The target was chromosomal protein MC1a from Methanothrix soehngenii.

Target sequence (residues cited without a prefix): AETRNFALRDKKGNEIGVFTGKQPRQAALKAANRGHKDIRLRERGTKKVHIFAGERVKVKKPKGAPAWMPNEIWKPKVKKIGVEKLDEI

Starting antibody Fv (H: for heavy, L: for light, each chain numbered sequentially): VH: EVQLVQSGAEVKKPGESLKISCKGSGYSFTKYFVGWVRQMPGKGLEWMGIIYPGLGYSRYSPSFQGQVTISADKSITTAYLQWSSLKASDTAMYYCARYWDLGSLTLDYWGQGTLVTVSS VL: DIVMTQTPLSSPVTLGQPASISCRSSQSLLDSDGDTQLSWLQQRPGQPPRLLIYKVSNRFSGVPDRFSGSGAGTDFTLKISRVEAEDVGVYYCMQSTFLPYTFGGGTKVEIK

Computed backbone of the complex, before any changes:
Amino acid sequence: AETRNFALRDKKGNEIGVFTGKQPRQAALKAANRGHKDIRLRERGTKKVHIFAGERVKVKKPKGAPAWMPNEIWKPKVKKIGVEKLDEI
Amino acid sequence: EVQLVQSGAEVKKPGESLKISCKGSGYSFTKYFVGWVRQMPGKGLEWMGIIYPGLGYSRYSPSFQGQVTISADKSITTAYLQWSSLKASDTAMYYCARYWDLGSLTLDYWGQGTLVTVSS
Amino acid sequence: DIVMTQTPLSSPVTLGQPASISCRSSQSLLDSDGDTQLSWLQQRPGQPPRLLIYKVSNRFSGVPDRFSGSGAGTDFTLKISRVEAEDVGVYYCMQSTFLPYTFGGGTKVEIK
């Protein structure tokens, strides 16, 4: 599947960034990793807005990770809410 | 033993304000959405909106946007549905429900309901 | 908004016989993750709704195996293999792929 562009929207509908992914969830994880919690991603070229709740959670460091790395690291997590359709872009 | 316990039935007059509550227990309150559903007398179910208590933001069905306020107080694991000025057409049963974690967008546990009666 | 159409509106059933409830959505409920966010709820008289089936065919915890769900795309079915007295109530389908979430109009199951 081809990588797609998703425009991050604020509550007022302003587009404030672009994140990529083969699927909306991948773009949402990138947005969550940047600190976004209310994730509204318009699939560019469409009126579809993919809605997620984002957070960062502490997890154990990967097996084989360097000893200097903290035992816990932050990773993004998203929870899908649904898809909205805009009346107009 | 997930439980959602709602506040008791209300009898109100048009123009009065009201805030009803939904207290969650038996789970991590801030990790699940809470939704509100209206059931008008003798009618089916209508989705009103949701709140993510961990972030405090909410989303509304277009039919209810501007008509109600959905909020939460995570310190007491409670979600709220609030009207600033009730109308007779707000007479209905109101349910809160929890959304299931881990990729399911399903209302898995429901409160017992709060009957709101608005009449002169 | 996605319109969810249920048939029949009422399903009187002889005790011990099967019941079948249909739900049709106005567009496909398949999401970008390959999941179909279609659930079935039961509302017994005087009680809140309870979850029976999620993601088309998965029984929720504590739901008897006489309840089964099937379907894809826009057409979905809830079946009760042998209706018992406790199964009386109204059954709703619900979609949560698209906002706003929407419910079917309900199907009343009753013993004749």

All structures and outcomes described here were computed, and none was measured in an experiment.

Predicted binding by the H:R59T variant trailed that of the starting design, which remained the current lead. In CDR-H2, H:Arg59 had formed a salt bridge with the target's Glu84 and rested against Ile51, while the short threonine only grazed Ile81 and Glu84. Arginine's reach was probably worth the cost of sitting near the positive Arg40.

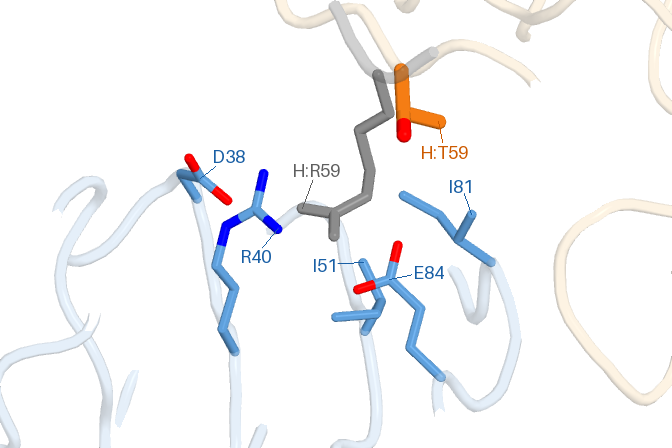
H:R59T, with the old side chain gray, the new one orange, and target residues including Arg40, Ile51 and Glu84 blue. The close-ups each come from a single predicted structure, whose polar contacts are dashed; some don't hold up in repeat predictions, and the text doesn't count them.

The L:L99Y change seemed to hurt predicted binding badly. In CDR-L3, H-bonding between backbones had joined L:Leu99 to Val83, and the leucine had nestled among Ile51, Ile81, Gly82 and Glu84. The tyrosine variant could not be placed reliably on the target, so its contacts were unknown. A rigid aromatic ring may have been too large for this spot.

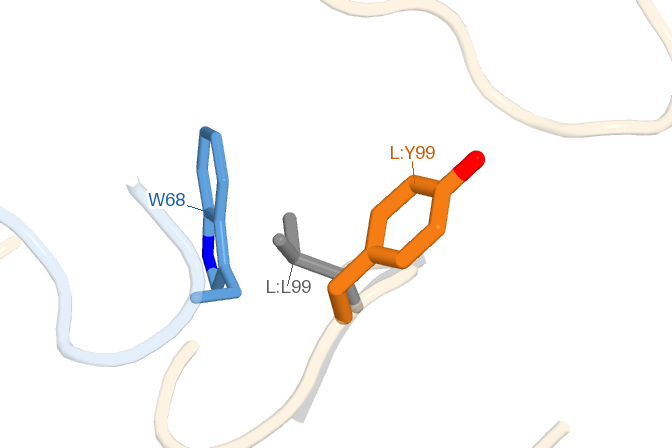
L:L99Y, with the old binder laid onto the new pose and target Trp68 drawn.

For modelled binding, H:R59N was detrimental. Asparagine still reached Glu84, but with a neutral hydrogen bond in place of the salt bridge, and the Ile51 contact disappeared. As with threonine, a short polar side chain apparently could not replace arginine's combination of length and charge.

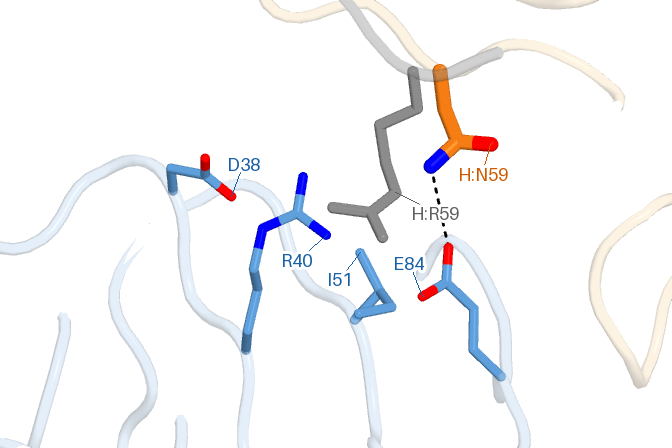
H:R59N beside target Asp38, Arg40, Ile51 and Glu84.

When L:F98M was assessed, the binder underperformed the current lead in the prediction. Both side chains lay against Val83, but with methionine the neighbouring L:Leu99 lost touch with Gly82, and H:Lys31 came close to the like-charged Lys77. The stiffer phenylalanine may have supported CDR-L3 better.

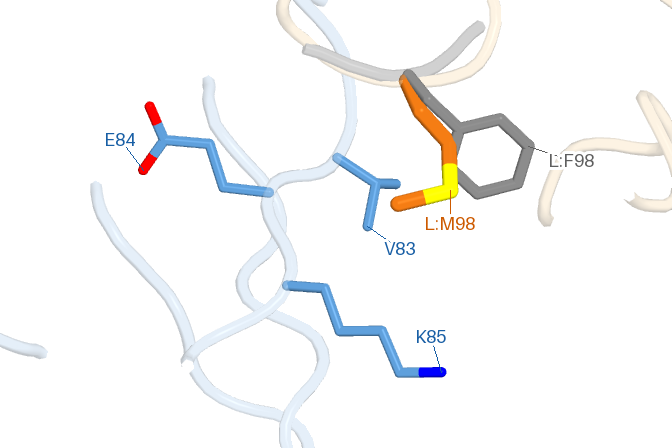
L:F98M beside target Val83, Glu84 and Lys85.

Introducing H:Y57Q brought no real shift in predicted binding. This CDR-H2 tyrosine had covered Asp38 and Ala53, whereas glutamine leaned on Lys37 and hydrogen-bonded to its backbone. H:Leu55 meanwhile lost its own contact with Lys37, so gains and losses plausibly cancelled. The change was not kept.

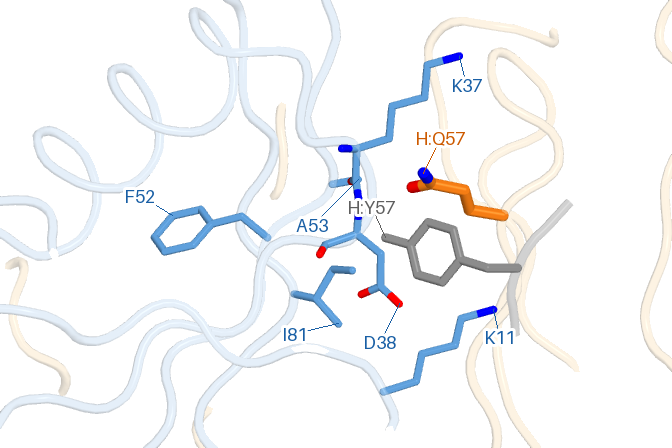
H:Y57Q with target residues including Lys37, Asp38 and Ala53.

Computed binding by the H:L105E variant resembled that of the current lead. The CDR-H3 leucine had touched Lys80 and Ile81; glutamate kept the first contact and exchanged the second for a salt bridge with Arg25. A charged group must shed water to pair up, which may explain why the new bridge brought no advantage. Leucine stayed.

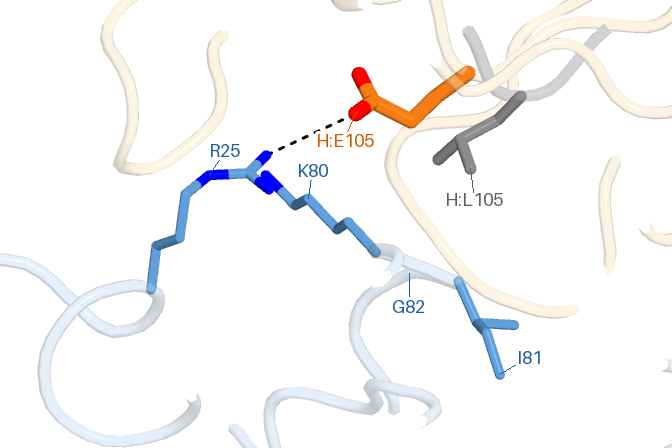
H:L105E beside target Arg25, Lys80, Ile81 and Gly82.

Together, H:L55Y, H:L105Y and L:L99Y appeared to do severe harm to predicted binding. The leucines had contacted Lys37, Ile51 and much of the stretch from Lys80 to Glu84, and no trustworthy arrangement emerged with tyrosines. L:L99Y had been similarly damaging alone, so little could be inferred about the other two changes.

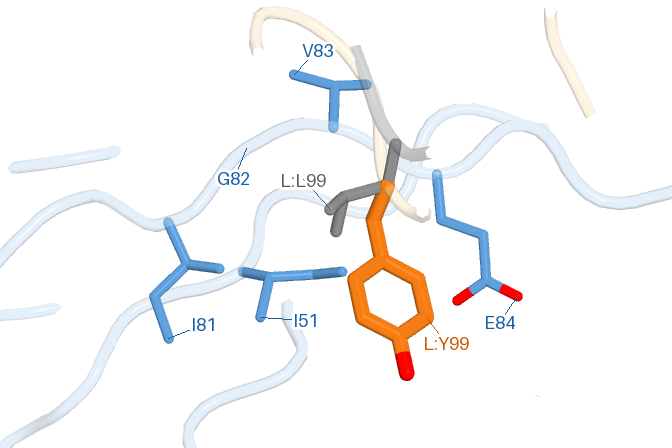
L:L99Y with target residues including Ile51, Ile81 and Val83.

The pair H:Y32D and H:L55N was slightly detrimental to modelled binding. In CDR-H1, H:Asp32 formed a salt bridge with Lys79 where tyrosine had made no lasting contact. H:Asn55 stayed against Lys37 and added hydrogen bonds to the backbones of Lys37 and Gly54. However, H:Tyr57 slipped off Ala53 and L:Leu99 off Glu84, perhaps offsetting these polar gains.

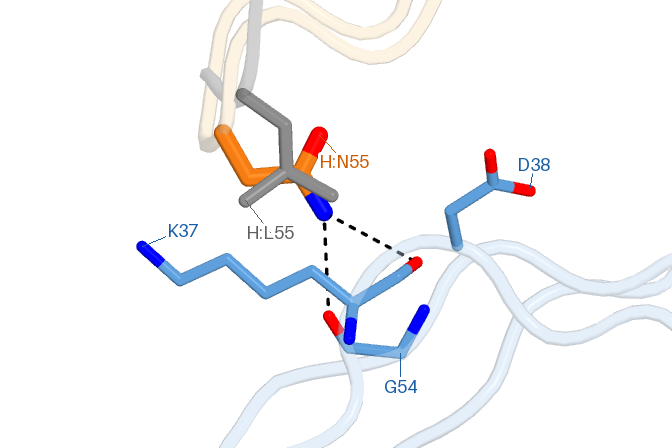
H:L55N beside target Lys37, Asp38 and Gly54.

With H:S28T, H:Y57R and L:F98Y, the binder was predicted to underperform the current lead slightly. H:Thr28, like the serine before it, had no stable contact, and L:Tyr98 preserved the packing against Val83. H:Arg57 gave up Asp38 and Ala53 and approached the positive Lys11, making it a plausible, though unproven, source of the decline.

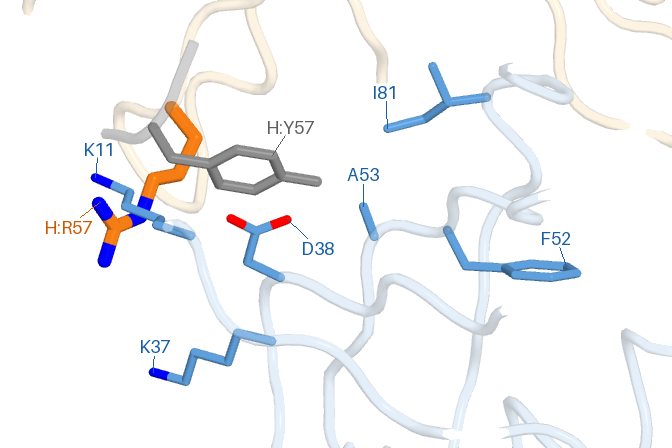
H:Y57R with target residues including Lys11, Asp38 and Ala53.

Introducing H:K31D and H:Y57L gave an improvement in predicted binding, and this variant became the current lead. H:Lys31 had only brushed Lys79, whereas H:Asp31 made a backbone hydrogen bond with it and put a negative charge beside a lysine-rich strand. H:Leu57 retained tyrosine's contacts with Asp38 and Ala53 and added Lys37. Either the charge reversal or the packing could have been responsible.

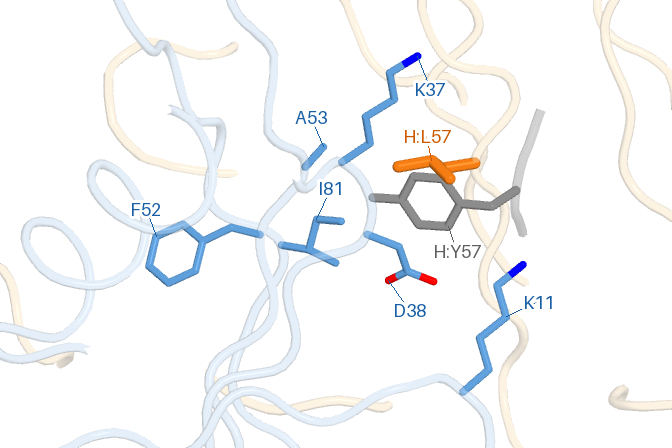
H:Y57L with target residues including Lys37, Asp38 and Ala53.

Expected binding by the variant with H:T106V and L:T97L roughly matched that of the current lead, and it was set aside. Neither H:Thr106 nor its replacement engaged the target steadily. L:Leu97 kept threonine's hydrogen bond to Val83, which ran between backbones and so needed no particular side chain. Elsewhere, hydrogen bonds to Lys80 and Lys85 appeared as salt bridges to Lys79 and Arg25 vanished.

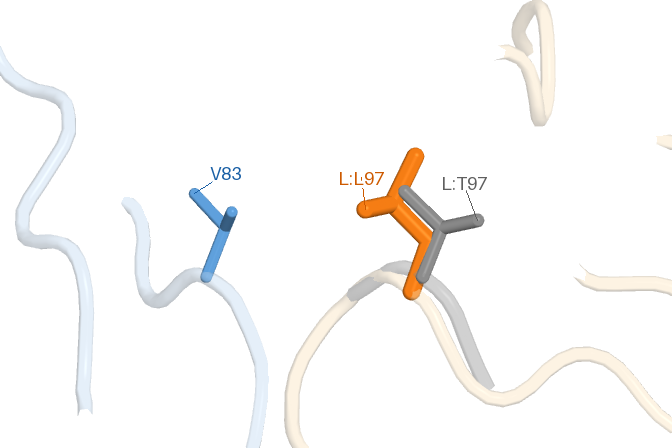
L:T97L beside target Val83.

The H:D31L and H:R59K changes seemed to hurt computed binding. H:Leu31 preserved the backbone bond to Lys79 but removed the negative charge. H:Lys59 paired with Glu84, yet remained near Arg40 and lacked arginine's packing against Ile51 and Ile81. This hinted that arginine offered more than charge, although the two changes could not be separated.

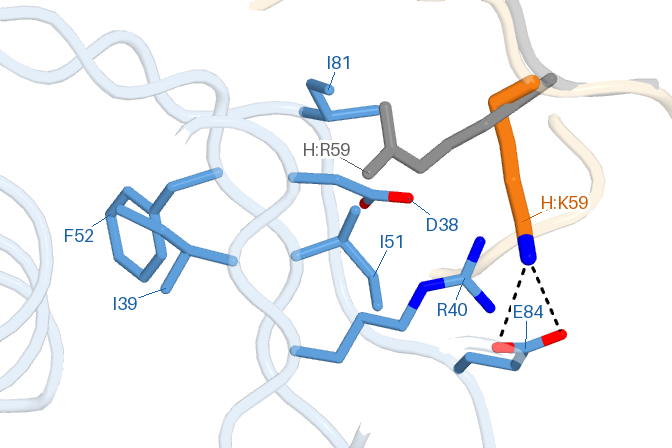
H:R59K with target residues including Arg40, Ile51, Ile81 and Glu84.

For predicted binding, H:L105Q was neutral, and it was not retained. Glutamine still lay against Lys80 and replaced leucine's packing against Ile81 with a hydrogen bond to that residue's backbone. Salt bridges from H:Asp101 to Lys79 and L:Asp33 to Arg25 dropped out, possibly balanced by new contacts elsewhere with Ala53, Lys80 and Ile81.

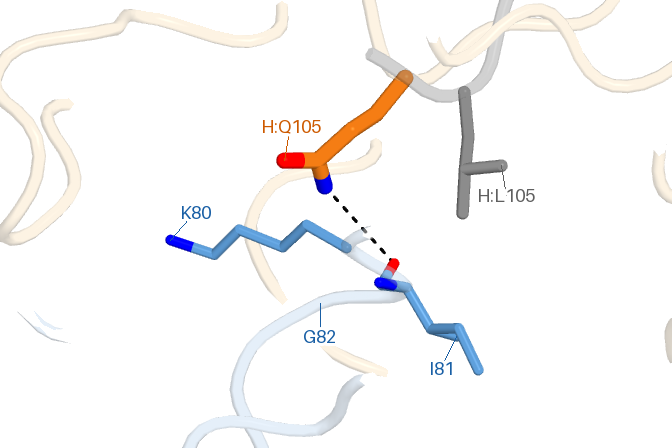
H:L105Q beside target Lys80, Ile81 and Gly82.

When H:L105M was modelled, the binder performed like the current lead, which stayed in place. Methionine reproduced leucine's contacts with Lys80 and Ile81. Acidic, polar and hydrophobic replacements had now all fared alike, suggesting that a side chain long enough to lie along Lys80 was sufficient here.

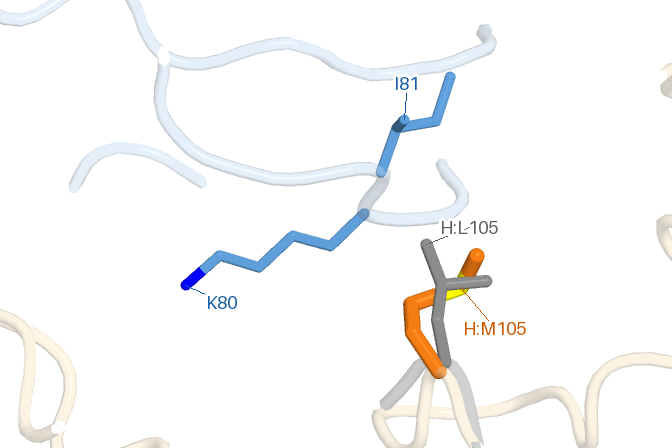
H:L105M beside target Lys80 and Ile81.

Introducing H:L55H and L:D33W produced a steep decline in predicted binding. Histidine kept the Lys37 contact and traded packing against Glu55 for a hydrogen bond to the Gly54 backbone. In CDR-L1, L:Asp33 had formed salt bridges with Arg25 and Lys80, while tryptophan merely rested on Arg25. Removing an acid from this basic patch seemed the likelier cause.

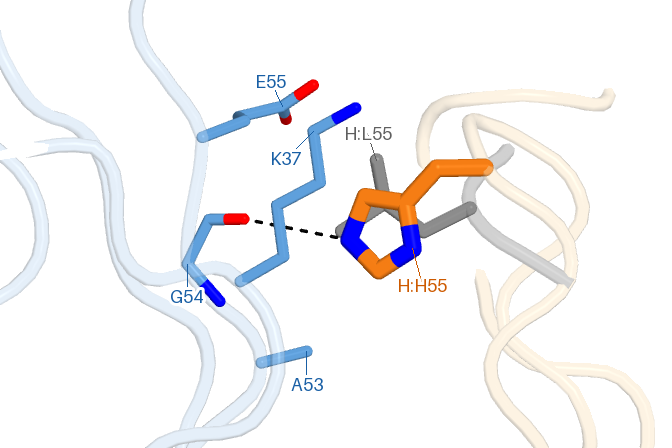
H:L55H beside target Lys37, Ala53, Gly54 and Glu55.

Predicted binding by the H:L55T variant slightly surpassed that of the current lead, and the change was carried forward. The smaller, more polar threonine touched Lys37 and Glu55 just as leucine had. H:Phe33 regained Ala53 while L:Asp33 lost its bridge to Arg25, so the contacts did not clearly explain the small gain.

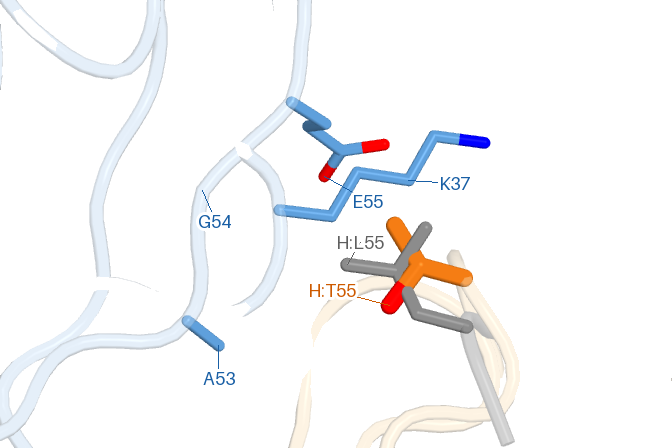
H:L55T beside target Lys37, Ala53, Gly54 and Glu55.

The H:D101E and L:D33W changes seemed to hurt modelled binding greatly. In CDR-H3, glutamate preserved aspartate's packing and salt bridge with Lys79. Tryptophan spread across Gln23, Pro24, Arg25, Phe52 and Lys80, but sacrificed the salt bridge to Lys80. Although never tested alone, L:D33W had now accompanied two large losses, suggesting that broad contact was a poor substitute for charge here.

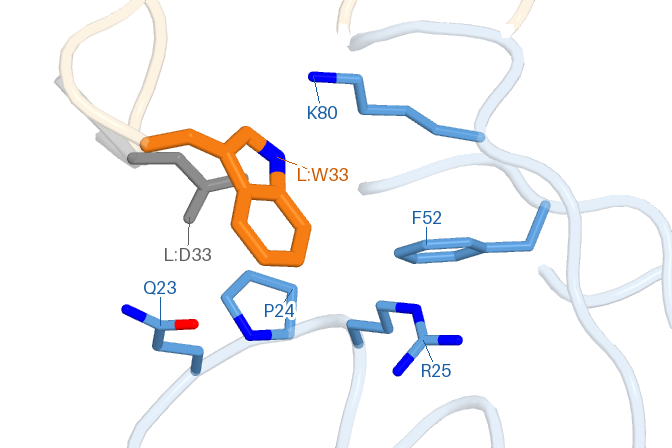
L:D33W beside target Gln23, Pro24, Arg25, Phe52 and Lys80.

For computed binding, H:D101Q with L:T97S was detrimental. Serine maintained the backbone bond to Val83, while glutamine stayed against Lys79 without aspartate's salt bridge. The missing charge was a reasonable suspect, but that bridge had also vanished in neutral variants, and an effect of serine could not be excluded.

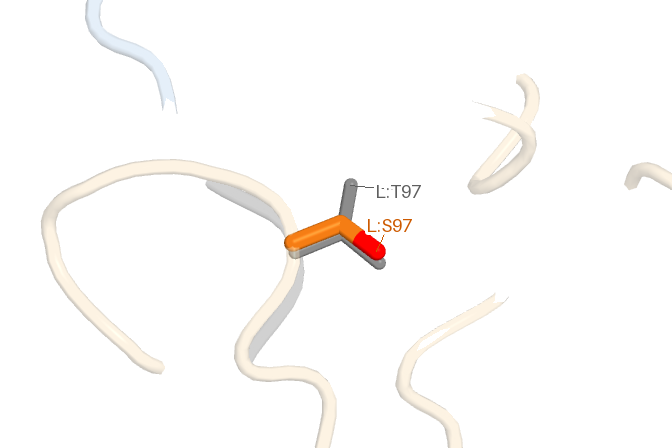
L:T97S, with no target residue near enough to be drawn.

Assessed with H:G54A, H:D101E and L:T97L, the binder outperformed the current lead in the prediction and replaced it. H:Ala54, like glycine, only skimmed Glu55; H:Glu101 kept the salt bridge to Lys79; and L:Leu97 kept the backbone bond to Val83. L:Asp33 recovered its bridge to Arg25, while some packing against Glu55 and Gly82 was lost. These modest shifts did not single out a cause.

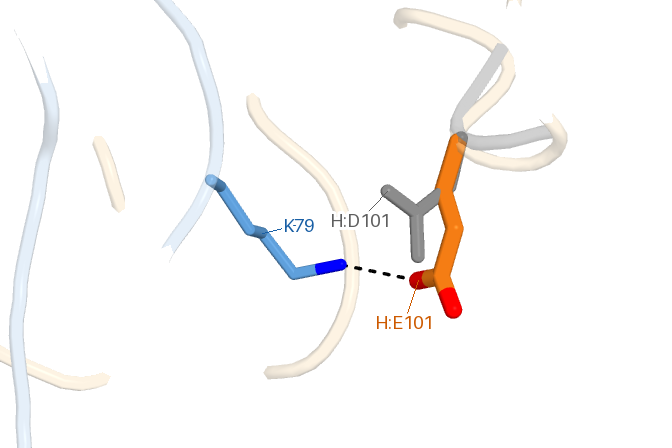
H:D101E beside target Lys79.

That variant was the best overall, carrying H:K31D, H:G54A, H:L55T, H:Y57L, H:D101E and L:T97L. It was predicted to bind far better than the starting design, with moderate confidence in the modelled interface.

Final sequence: VH: EVQLVQSGAEVKKPGESLKISCKGSGYSFTDYFVGWVRQMPGKGLEWMGIIYPATGLSRYSPSFQGQVTISADKSITTAYLQWSSLKASDTAMYYCARYWELGSLTLDYWGQGTLVTVSS VL: DIVMTQTPLSSPVTLGQPASISCRSSQSLLDSDGDTQLSWLQQRPGQPPRLLIYKVSNRFSGVPDRFSGSGAGTDFTLKISRVEAEDVGVYYCMQSLFLPYTFGGGTKVEIK

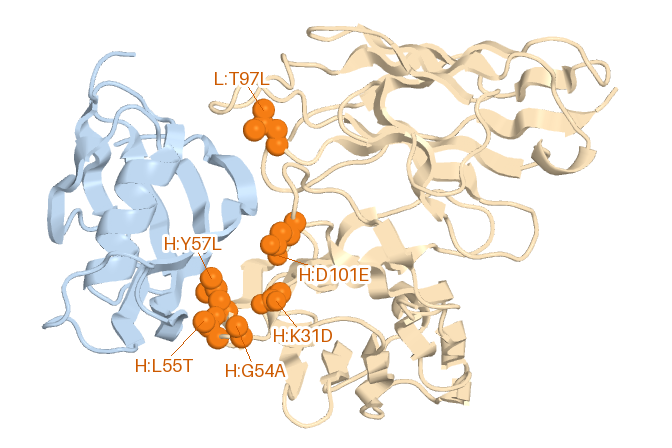
The whole final complex, with the target pale blue, the binder pale orange and side chains that differ from the start as orange spheres.

Taken together, the predictions favored a binder that gripped the target strand around Ile81 and Val83 and met the nearby basic residues with acids. CDR-L3 supplied hydrogen bonds to that strand's backbone from L:Leu97, L:Leu99 and L:Tyr101, while L:Phe98 and L:Leu99 provided aromatic and aliphatic packing. H:Phe33, H:Tyr52 and H:Leu57 covered the surface around Ala53, and the long H:Arg59 combined packing against Ile51 and Ile81 with a bridge to Glu84. Among the acids, H:Asp31 faced Lys77, H:Glu101 faced Lys79, and L:Asp31 and L:Asp33 shared Lys80, with L:Asp33 also reaching Arg25.

The predictions tolerated varied side chains in place of H:Leu105 and slightly preferred H:Thr55 to leucine. They argued against shortening H:Arg59, replacing L:Leu99 with tyrosine or L:Phe98 with methionine and, on the evidence of combined changes, removing the acids, especially L:Asp33. They favored preserving close packing and matched charge over simply adding hydrogen bonds or bulk.